# Fitting a nanobody to the helices of an HPt domain

How do you cover a surface where greasy side chains sit right beside charged ones? That was the problem posed by this mostly helical site on an HPt domain-containing protein from Planctomycetota. Burying hydrocarbon is generally favorable, but burying a charge without a partner is costly.

Target sequence: MNAKSDMSKLSSEQRQRFASAIERVGDDEDILIVLAEMASEDAPVLMKKLEGEISNGFFDAAAQTAHALKGLLSTFETGEPVEGLQSLIDSARQGDEKETTQLFNSLKPELLNLVDLVSQLP

Starting nanobody: DVQLVESGGGLVQPGGSLRLSCAASGRTSSIFLEGWFRQAPGKEREFIGAINVASGNTYYALSEYGRFTISRDNSKNTLYLQMNSLRPEDTAVYYCAAAAWLPGNYANFEIYWGQGTLVTVSS

The predicted pose of the binder on its target:
Amino acid sequence: MNAKSDMSKLSSEQRQRFASAIERVGDDEDILIVLAEMASEDAPVLMKKLEGEISNGFFDAAAQTAHALKGLLSTFETGEPVEGLQSLIDSARQGDEKETTQLFNSLKPELLNLVDLVSQLP
Amino acid sequence: DVQLVESGGGLVQPGGSLRLSCAASGRTSSIFLEGWFRQAPGKEREFIGAINVASGNTYYALSEYGRFTISRDNSKNTLYLQMNSLRPEDTAVYYCAAAAWLPGNYANFEIYWGQGTLVTVSS
Repeated sequence: MNAKSDMSKLSSEQRQRFASAIERVGDDEDILIVLAEMASEDAPVLMKKLEGEISNGFFDAAAQTAHALKGLLSTFETGEPVEGLQSLIDSARQGDEKETTQLFNSLKPELLNLVDLVSQLP
Repeated sequence: DVQLVESGGGLVQPGGSLRLSCAASGRTSSIFLEGWFRQAPGKEREFIGAINVASGNTYYALSEYGRFTISRDNSKNTLYLQMNSLRPEDTAVYYCAAAAWLPGNYANFEIYWGQGTLVTVSS
């Protein structure tokens, strides 16, 4: 409440944007901040790997990488763009090159924006 | 399916040092983050710090920076907390925690807790 808010390491805007994520880690902002640092390190690597797997037609591998990316980001966002990674996973498992490429291209800017917001957590 | 057992707690005089251990067993290959917390009587649980298992990067609460050091021996699945320059205010039950991915699902993880080990700093 007020005393916890006064000692918060997150801004009011960050607490509002990530309120559900804070709840998922049991209201422990320090756990969330550590998870955010990990996501900031790993998500760009996974996104680059996913892009390469899609363009090389390695759709089973792309599904695994998208699944890992979805897991990493699900702490911070359960809706779009993270929810859209499930459609990408499903499309890649079916080997649908056109749909998988189209889904990735539409999700990429939103995923990058989410990663940027996560990386701004202290 | 992940078990954590802390050890190394005990009575130590102010200014002393103590090293805590946390041995992990079970589905240890799924652990991606481990850390230390403590809880003094009548207080909320306090984060001390954590380590990324894969990278070895460490993250500390600002209030504990400099006196406490976290490390991990990945071959033994054992997390350590080195505590130096101990003060009576450090008296607490110290808990190890691990975040581990659920089987076959990187979208979900669970946090597992040890039973805790008591550290008492008193003359």

All structures and effects on binding here were computed rather than measured, and may be mistaken. Numbering runs sequentially along each chain, not by an antibody scheme, and residues belong to the nanobody unless marked as the target's. Each variant was made from the running best and compared with it.

## CDR contacts along the target helices

The first variant combined Y59V in CDR2 with F109W in CDR3 and was predicted to destabilize the complex. Y59 had rested against target V34 and E37, and F109 against target T75. The variant could not be placed reliably, so lost coverage at 59 and crowding at 109 were only possible explanations.

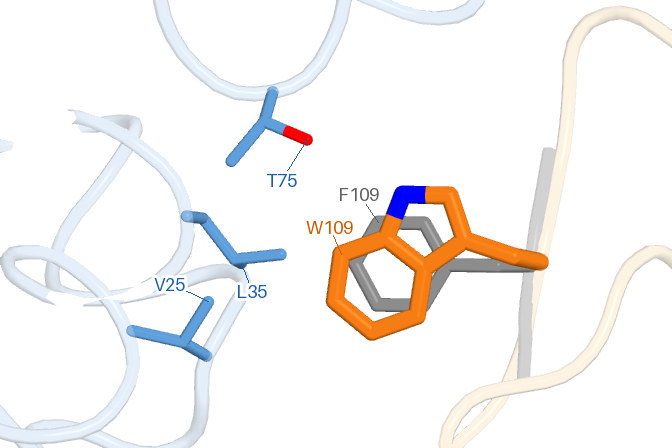
F109W is overlaid on the earlier pose near target V25, L35 and T75, with the old side chain gray, the new one orange and target residues blue. In every panel, a dashed line is a polar contact in that particular model; some don't hold up in repeat predictions, and the text doesn't count them.

With F32I in CDR1 and N52Y in CDR2, the nanobody was far less likely to bind, by the model. F32 had covered target L35 and M38, and N52 had met that same methionine. No dependable pose emerged. Removing one ring and adding another may have spoiled the fit around target M38.

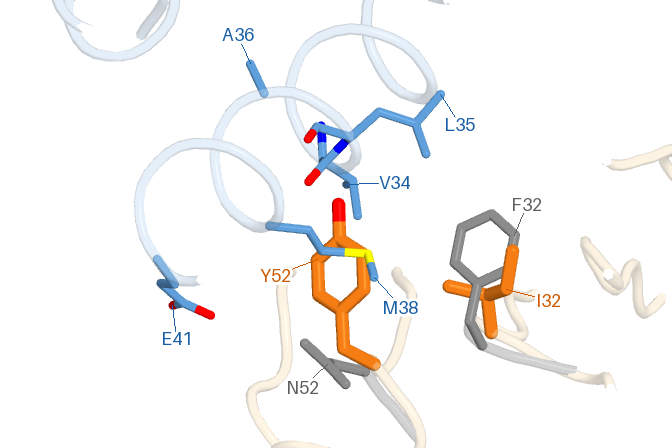
N52Y and F32I are overlaid on the earlier pose near target L35, M38 and E41.

Together, Y59D and the CDR3 swaps G104N and F109N were predicted to destabilize the complex severely. G104 had made no lasting contact, but the two rings had lain against target V34, E37 and T75. Small polar replacements probably covered that surface poorly, although the new pose was too uncertain to confirm it.

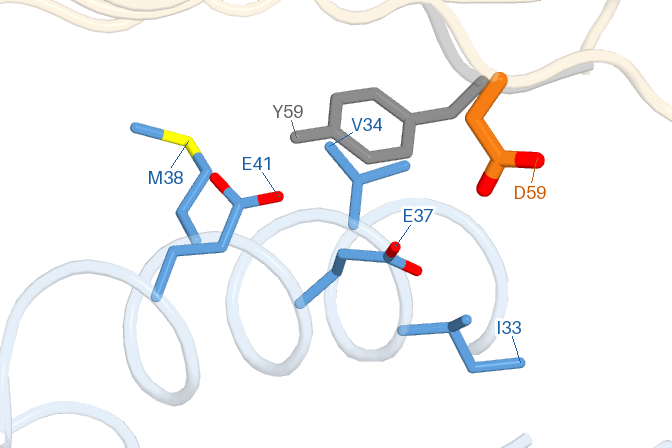
Y59D is overlaid on the earlier pose beside target V34, E37 and E41.

## CDR3 at target H67, K70 and G71

Pairing Y106D with A107G left predicted stability about unchanged, and the start remained the running best. Y106 had leaned on target H67, whereas D106 formed a salt bridge with target K70. Position 107 only grazed the target as either alanine or glycine. One useful contact may simply have replaced another.

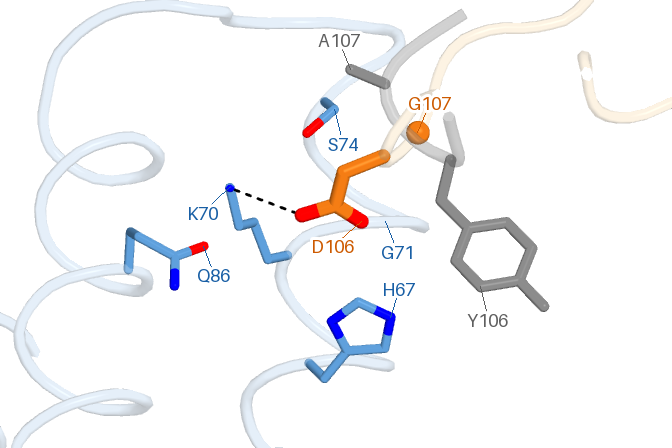
Y106D and A107G appear near target H67, K70 and S74, with the old binder overlaid on the new pose.

A107F alone was predicted to stabilize the complex and was carried forward. Alanine had just reached target S74, while the phenyl ring lay across target H67, K70 and G71. Glycine leaves a shallow hollow on a helix surface, which plausibly suited a flat ring. W101 lost its contact with target G71, apparently an affordable price.

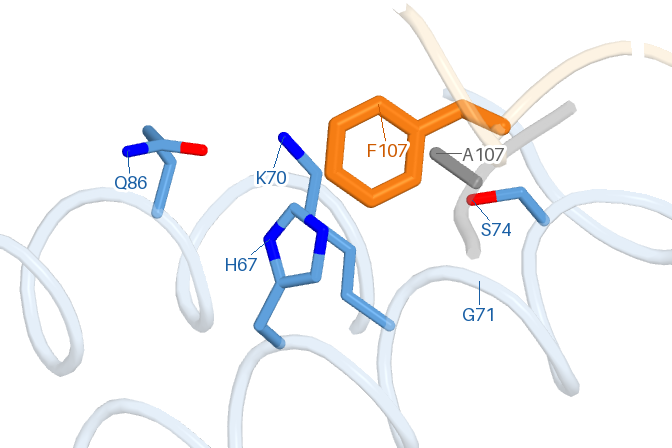
A107F is shown with target H67, K70, G71 and S74.

## Around target M38

The variant carrying F32D and N52F was far less likely to bind, by the model. In the running best, F32 had touched target L35 and N52 target M38, but their replacements had no trustworthy placement. A carboxylate beside leucine could have been costly, as could a bulky ring at 52.

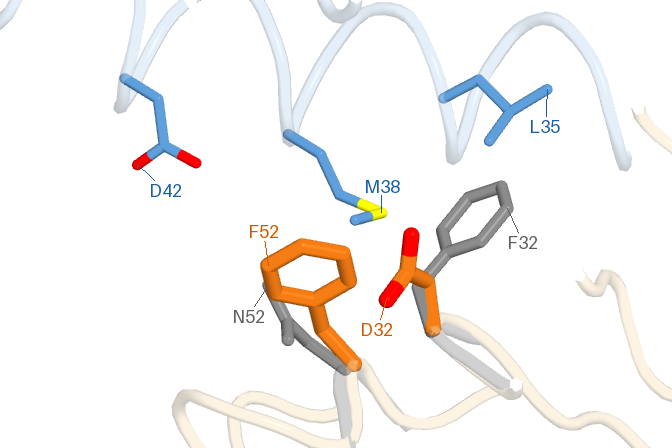
F32D and N52F are overlaid on the earlier pose near target L35, M38 and D42.

On its own, Y59V was predicted to destabilize the complex greatly. The tyrosine had spanned target V34, E37 and M38 while hydrogen-bonding to target E41, serving both kinds of chemistry on this helix. Valine has neither that reach nor a hydroxyl, which may explain why no convincing pose remained.

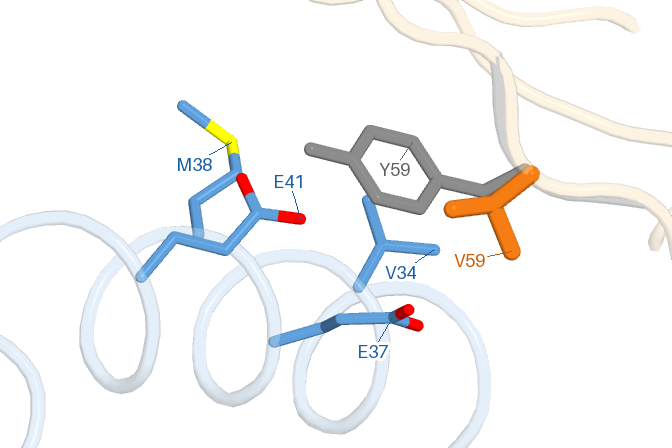
Y59V is overlaid on the earlier pose with target V34, E37, M38 and E41.

## The middle of CDR3

N105D with Y106D made binding more likely, by the model, and both swaps joined the running best. Y106 had by now only brushed target G71, whereas D106 sat against target H67 and hydrogen-bonded to it. Position 105 had no steady contact before or after. A carboxylate suits a histidine partner, but the gain could not be assigned to either swap alone.

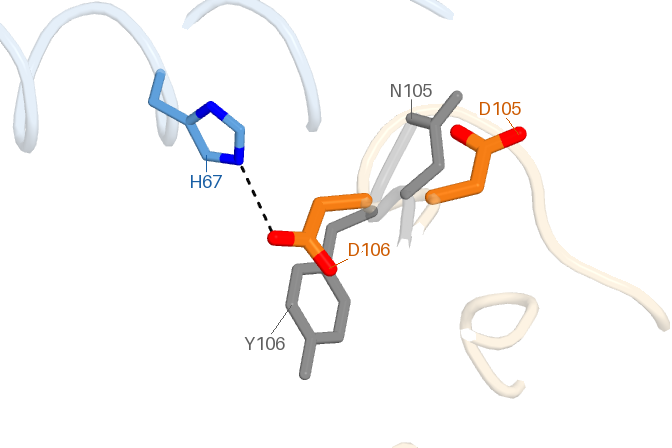
Y106D and N105D are shown with target H67.

F107Y was predicted to destabilize the complex. The tyrosine kept contact with target K70, reached target S74 and made a backbone hydrogen bond with target R24, but left target H67 and G71. Elsewhere, Y59 lost target V34 and W113 gained target I31. Accommodating the hydroxyl seemed to shift the ring off its preferred seat.

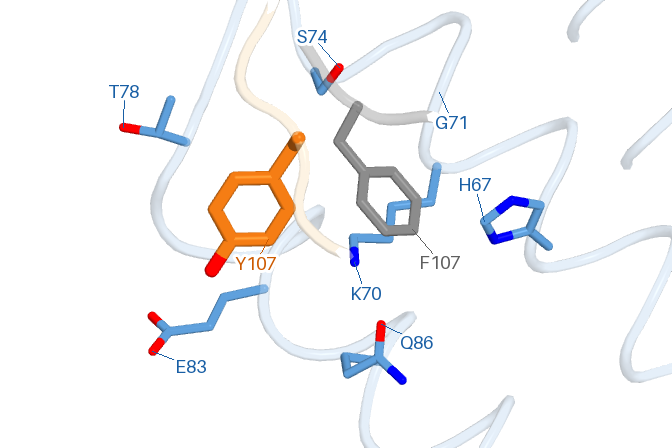
F107Y is shown among target H67, K70, G71 and S74.

Swapping in D106F and F107A together made binding far less likely, by the model. F106 still touched target H67 but could not hydrogen-bond to it, and A107 merely skimmed target K70, S74 and T78. A ring one position earlier apparently could not replace what was lost, even with W113 reaching target I31.

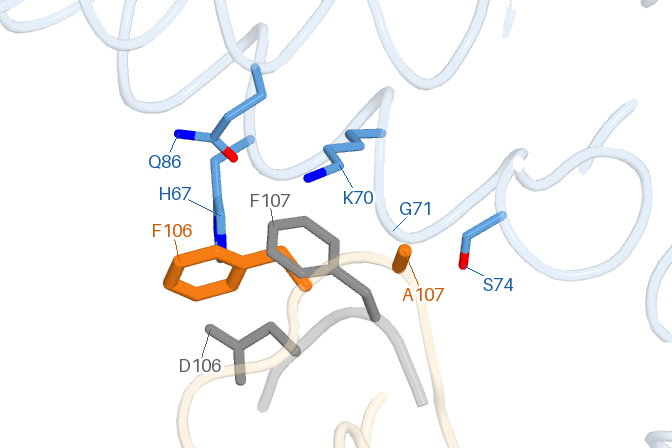
F107A and D106F are shown near target H67, K70 and G71.

## CDR1 and CDR2, from target V34 to D42

The CDR1 swap L33V was predicted to destabilize the complex sharply. Leucine had reached target V34, L35 and M38, of which valine kept only M38. Y59 also lost target V34, and F107 lost target H67 and G71. The shorter side chain may have reseated the whole binder, with too little compensation from a new N52 hydrogen bond to target D42 and a W113 contact with target I31.

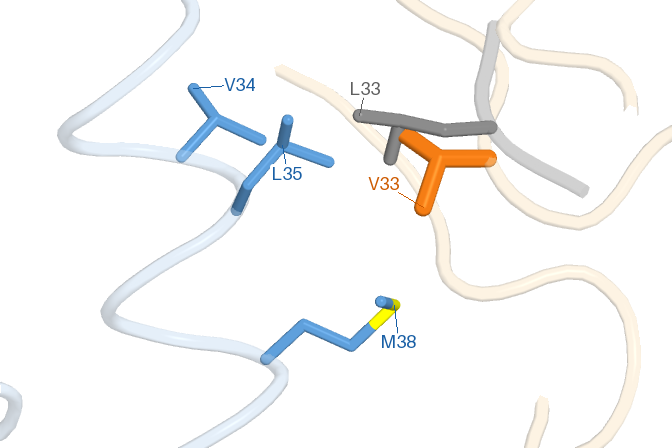
L33V is shown with target V34, L35 and M38.

N57R in CDR2 and N108R in CDR3 were together predicted to stabilize the complex, and both were kept. N57 had scarcely met target E41, while the longer, positive arginine formed salt bridges with target E41 and D42. Position 108 had no regular partner in either form. Charge pairing at 57 was the likelier explanation, though it was not tested alone.

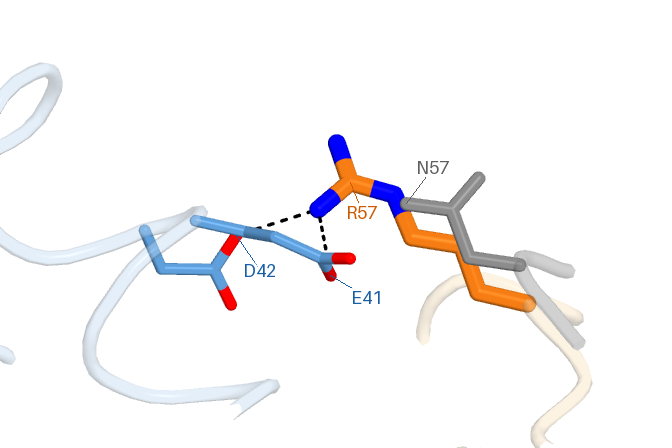
N57R is shown beside target E41 and D42.

## Position 107 and the CDR2 edge

By the model, F107R left the nanobody much less likely to bind. Phenylalanine had covered target H67, K70, G71 and S74, and arginine retained only H67 and G71. Its positive charge may have been unwelcome near the target lysine. Added contacts from W101 to target G71 and W113 to target I31 did not make up the difference.

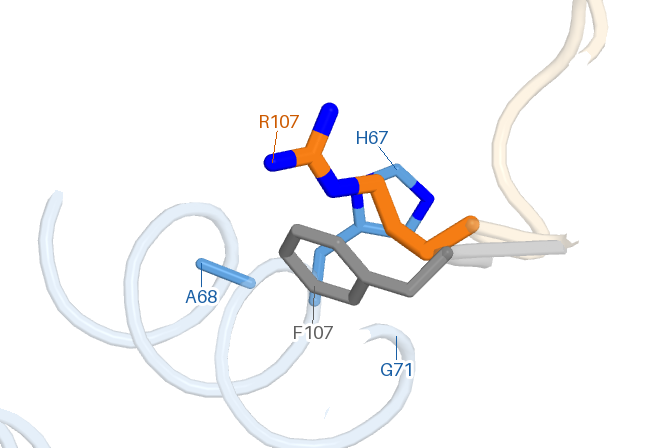
F107R appears near target H67, A68 and G71, with the old binder overlaid on the new pose.

For N52S, R57K and F107A combined, the prediction was a far less stable complex. Serine hardly reached target M38, lysine bridged to target E41 but not D42, and alanine kept only target G71 from the ring's footprint. D105 gained a backbone hydrogen bond with target K70. All three swaps thinned their contacts, so the blame could not be apportioned.

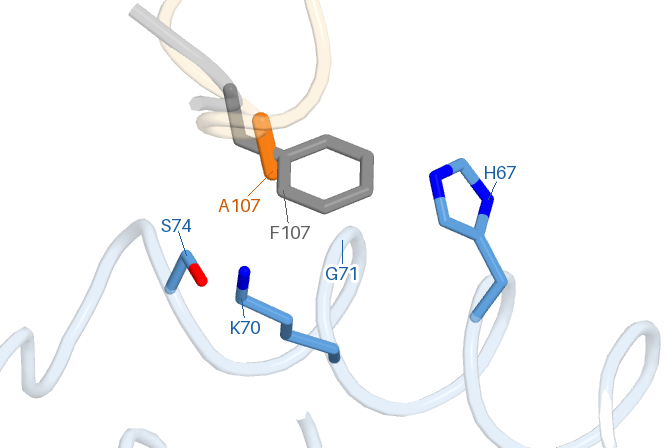
F107A is shown with target H67, K70, G71 and S74.

## The CDRs around target I31 and L35

The combination of E34M in CDR1, A54G in CDR2 and A99L in CDR3 was more likely to bind, by the model, and became the running best. None of the old residues had touched the target consistently, and of the new ones only L99 did, settling against target I31 and L35. L33 meanwhile gave up target L35 and M38. L99 plausibly filled a hydrophobic gap, although the other swaps could have helped indirectly.

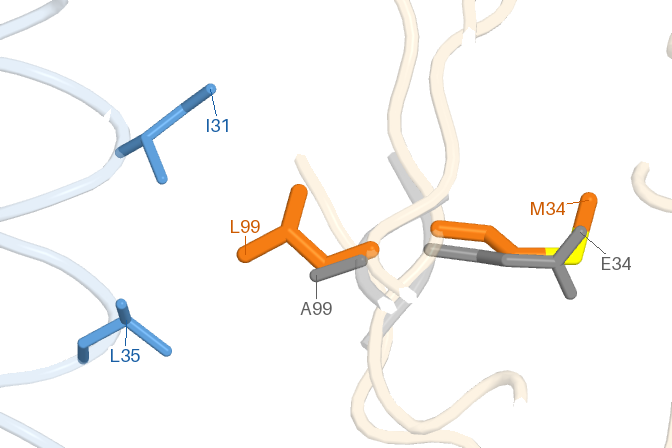
A99L and E34M are shown with target I31 and L35.

## Across the three loops

S29D in CDR1, paired with F107A, was predicted to destabilize the complex. Position 29 made no lasting contact either way. At 107, the ring's coverage of target H67, K70 and G71 dwindled to glancing contacts with target K70, G71 and S74, the probable source of the loss.

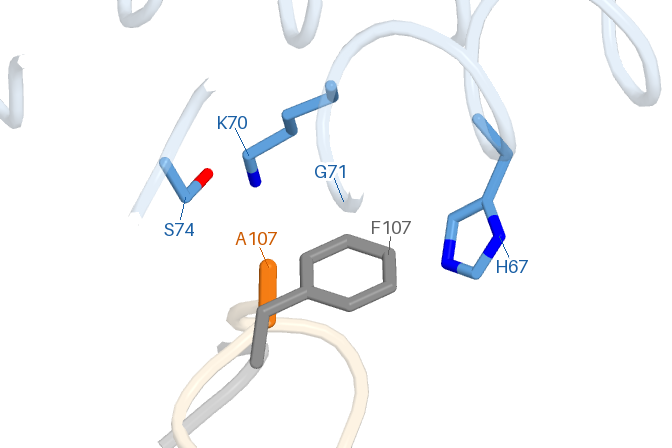
F107A is shown facing target H67, K70, G71 and S74.

With N52S alone, the nanobody was about as likely to bind as before, by the model, and the swap was not kept. Serine had only a faint contact with target M38 where asparagine had rested against it, while R57 gained a salt bridge with target D42. This suggested that N52S had contributed little to the earlier triple swap's loss.

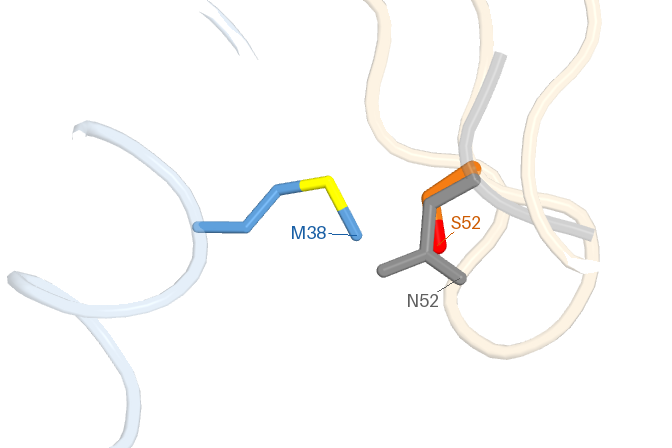
N52S is shown next to target M38.

L33I together with D105E was predicted to destabilize the complex substantially. Position 105, now hydrogen-bonded to target H67, kept that bond as glutamate. Position 33 switched from target V34 to M38, F37 lost target D28, and Y59 lost its hydrogen bond to target E41. As with valine, branching near the backbone may have fitted poorly at 33, though D105E could have contributed.

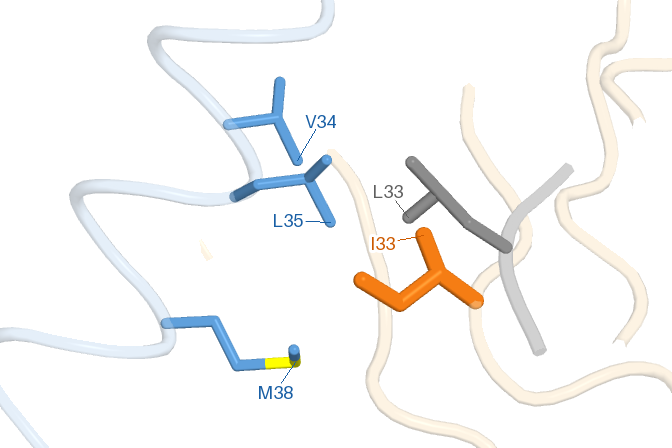
L33I is shown among target V34, L35 and M38.

## The whole interface

The overall best carried E34M, A54G, N57R, A99L, N105D, Y106D, A107F and N108R. It had a confidently predicted interface and was, by the model, far more likely to bind than the start.

Its sequence: DVQLVESGGGLVQPGGSLRLSCAASGRTSSIFLMGWFRQAPGKEREFIGAINVGSGRTYYALSEYGRFTISRDNSKNTLYLQMNSLRPEDTAVYYCAALAWLPGDDFRFEIYWGQGTLVTVSS

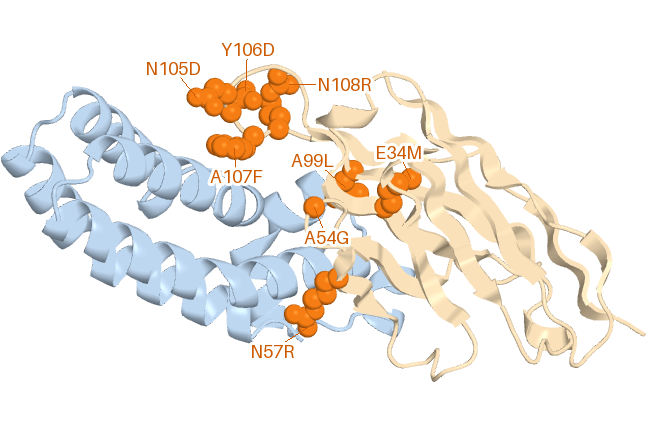
The final complex is shown with the target pale blue, the binder pale orange and side chains that differ from the start as orange spheres.

The predictions favored a hydrophobic center with polar partners around it. In the center, L33, L99, F109, I111 and framework F37 and F47 covered target V25, I31, V34 and L35. Single swaps gave the clearest support to leucine at 33, tyrosine at 59 reaching from target V34 to E41, and phenylalanine at 107 over target H67, K70 and G71.

At the edges, the favored design placed arginine at 57 against target E37 and E41, framework R45 against target D28, and aspartates at 105 and 106 near target H67. Support for 57, 99, 105 and 106 came only from combined swaps, and R45 was never varied.

The predictions argued against valine at 33 or 59, and against tyrosine, arginine or alanine at 107. Less certainly, they disfavored isoleucine at 33, replacing F32 or F109, and a large ring at 52, where asparagine and serine both served.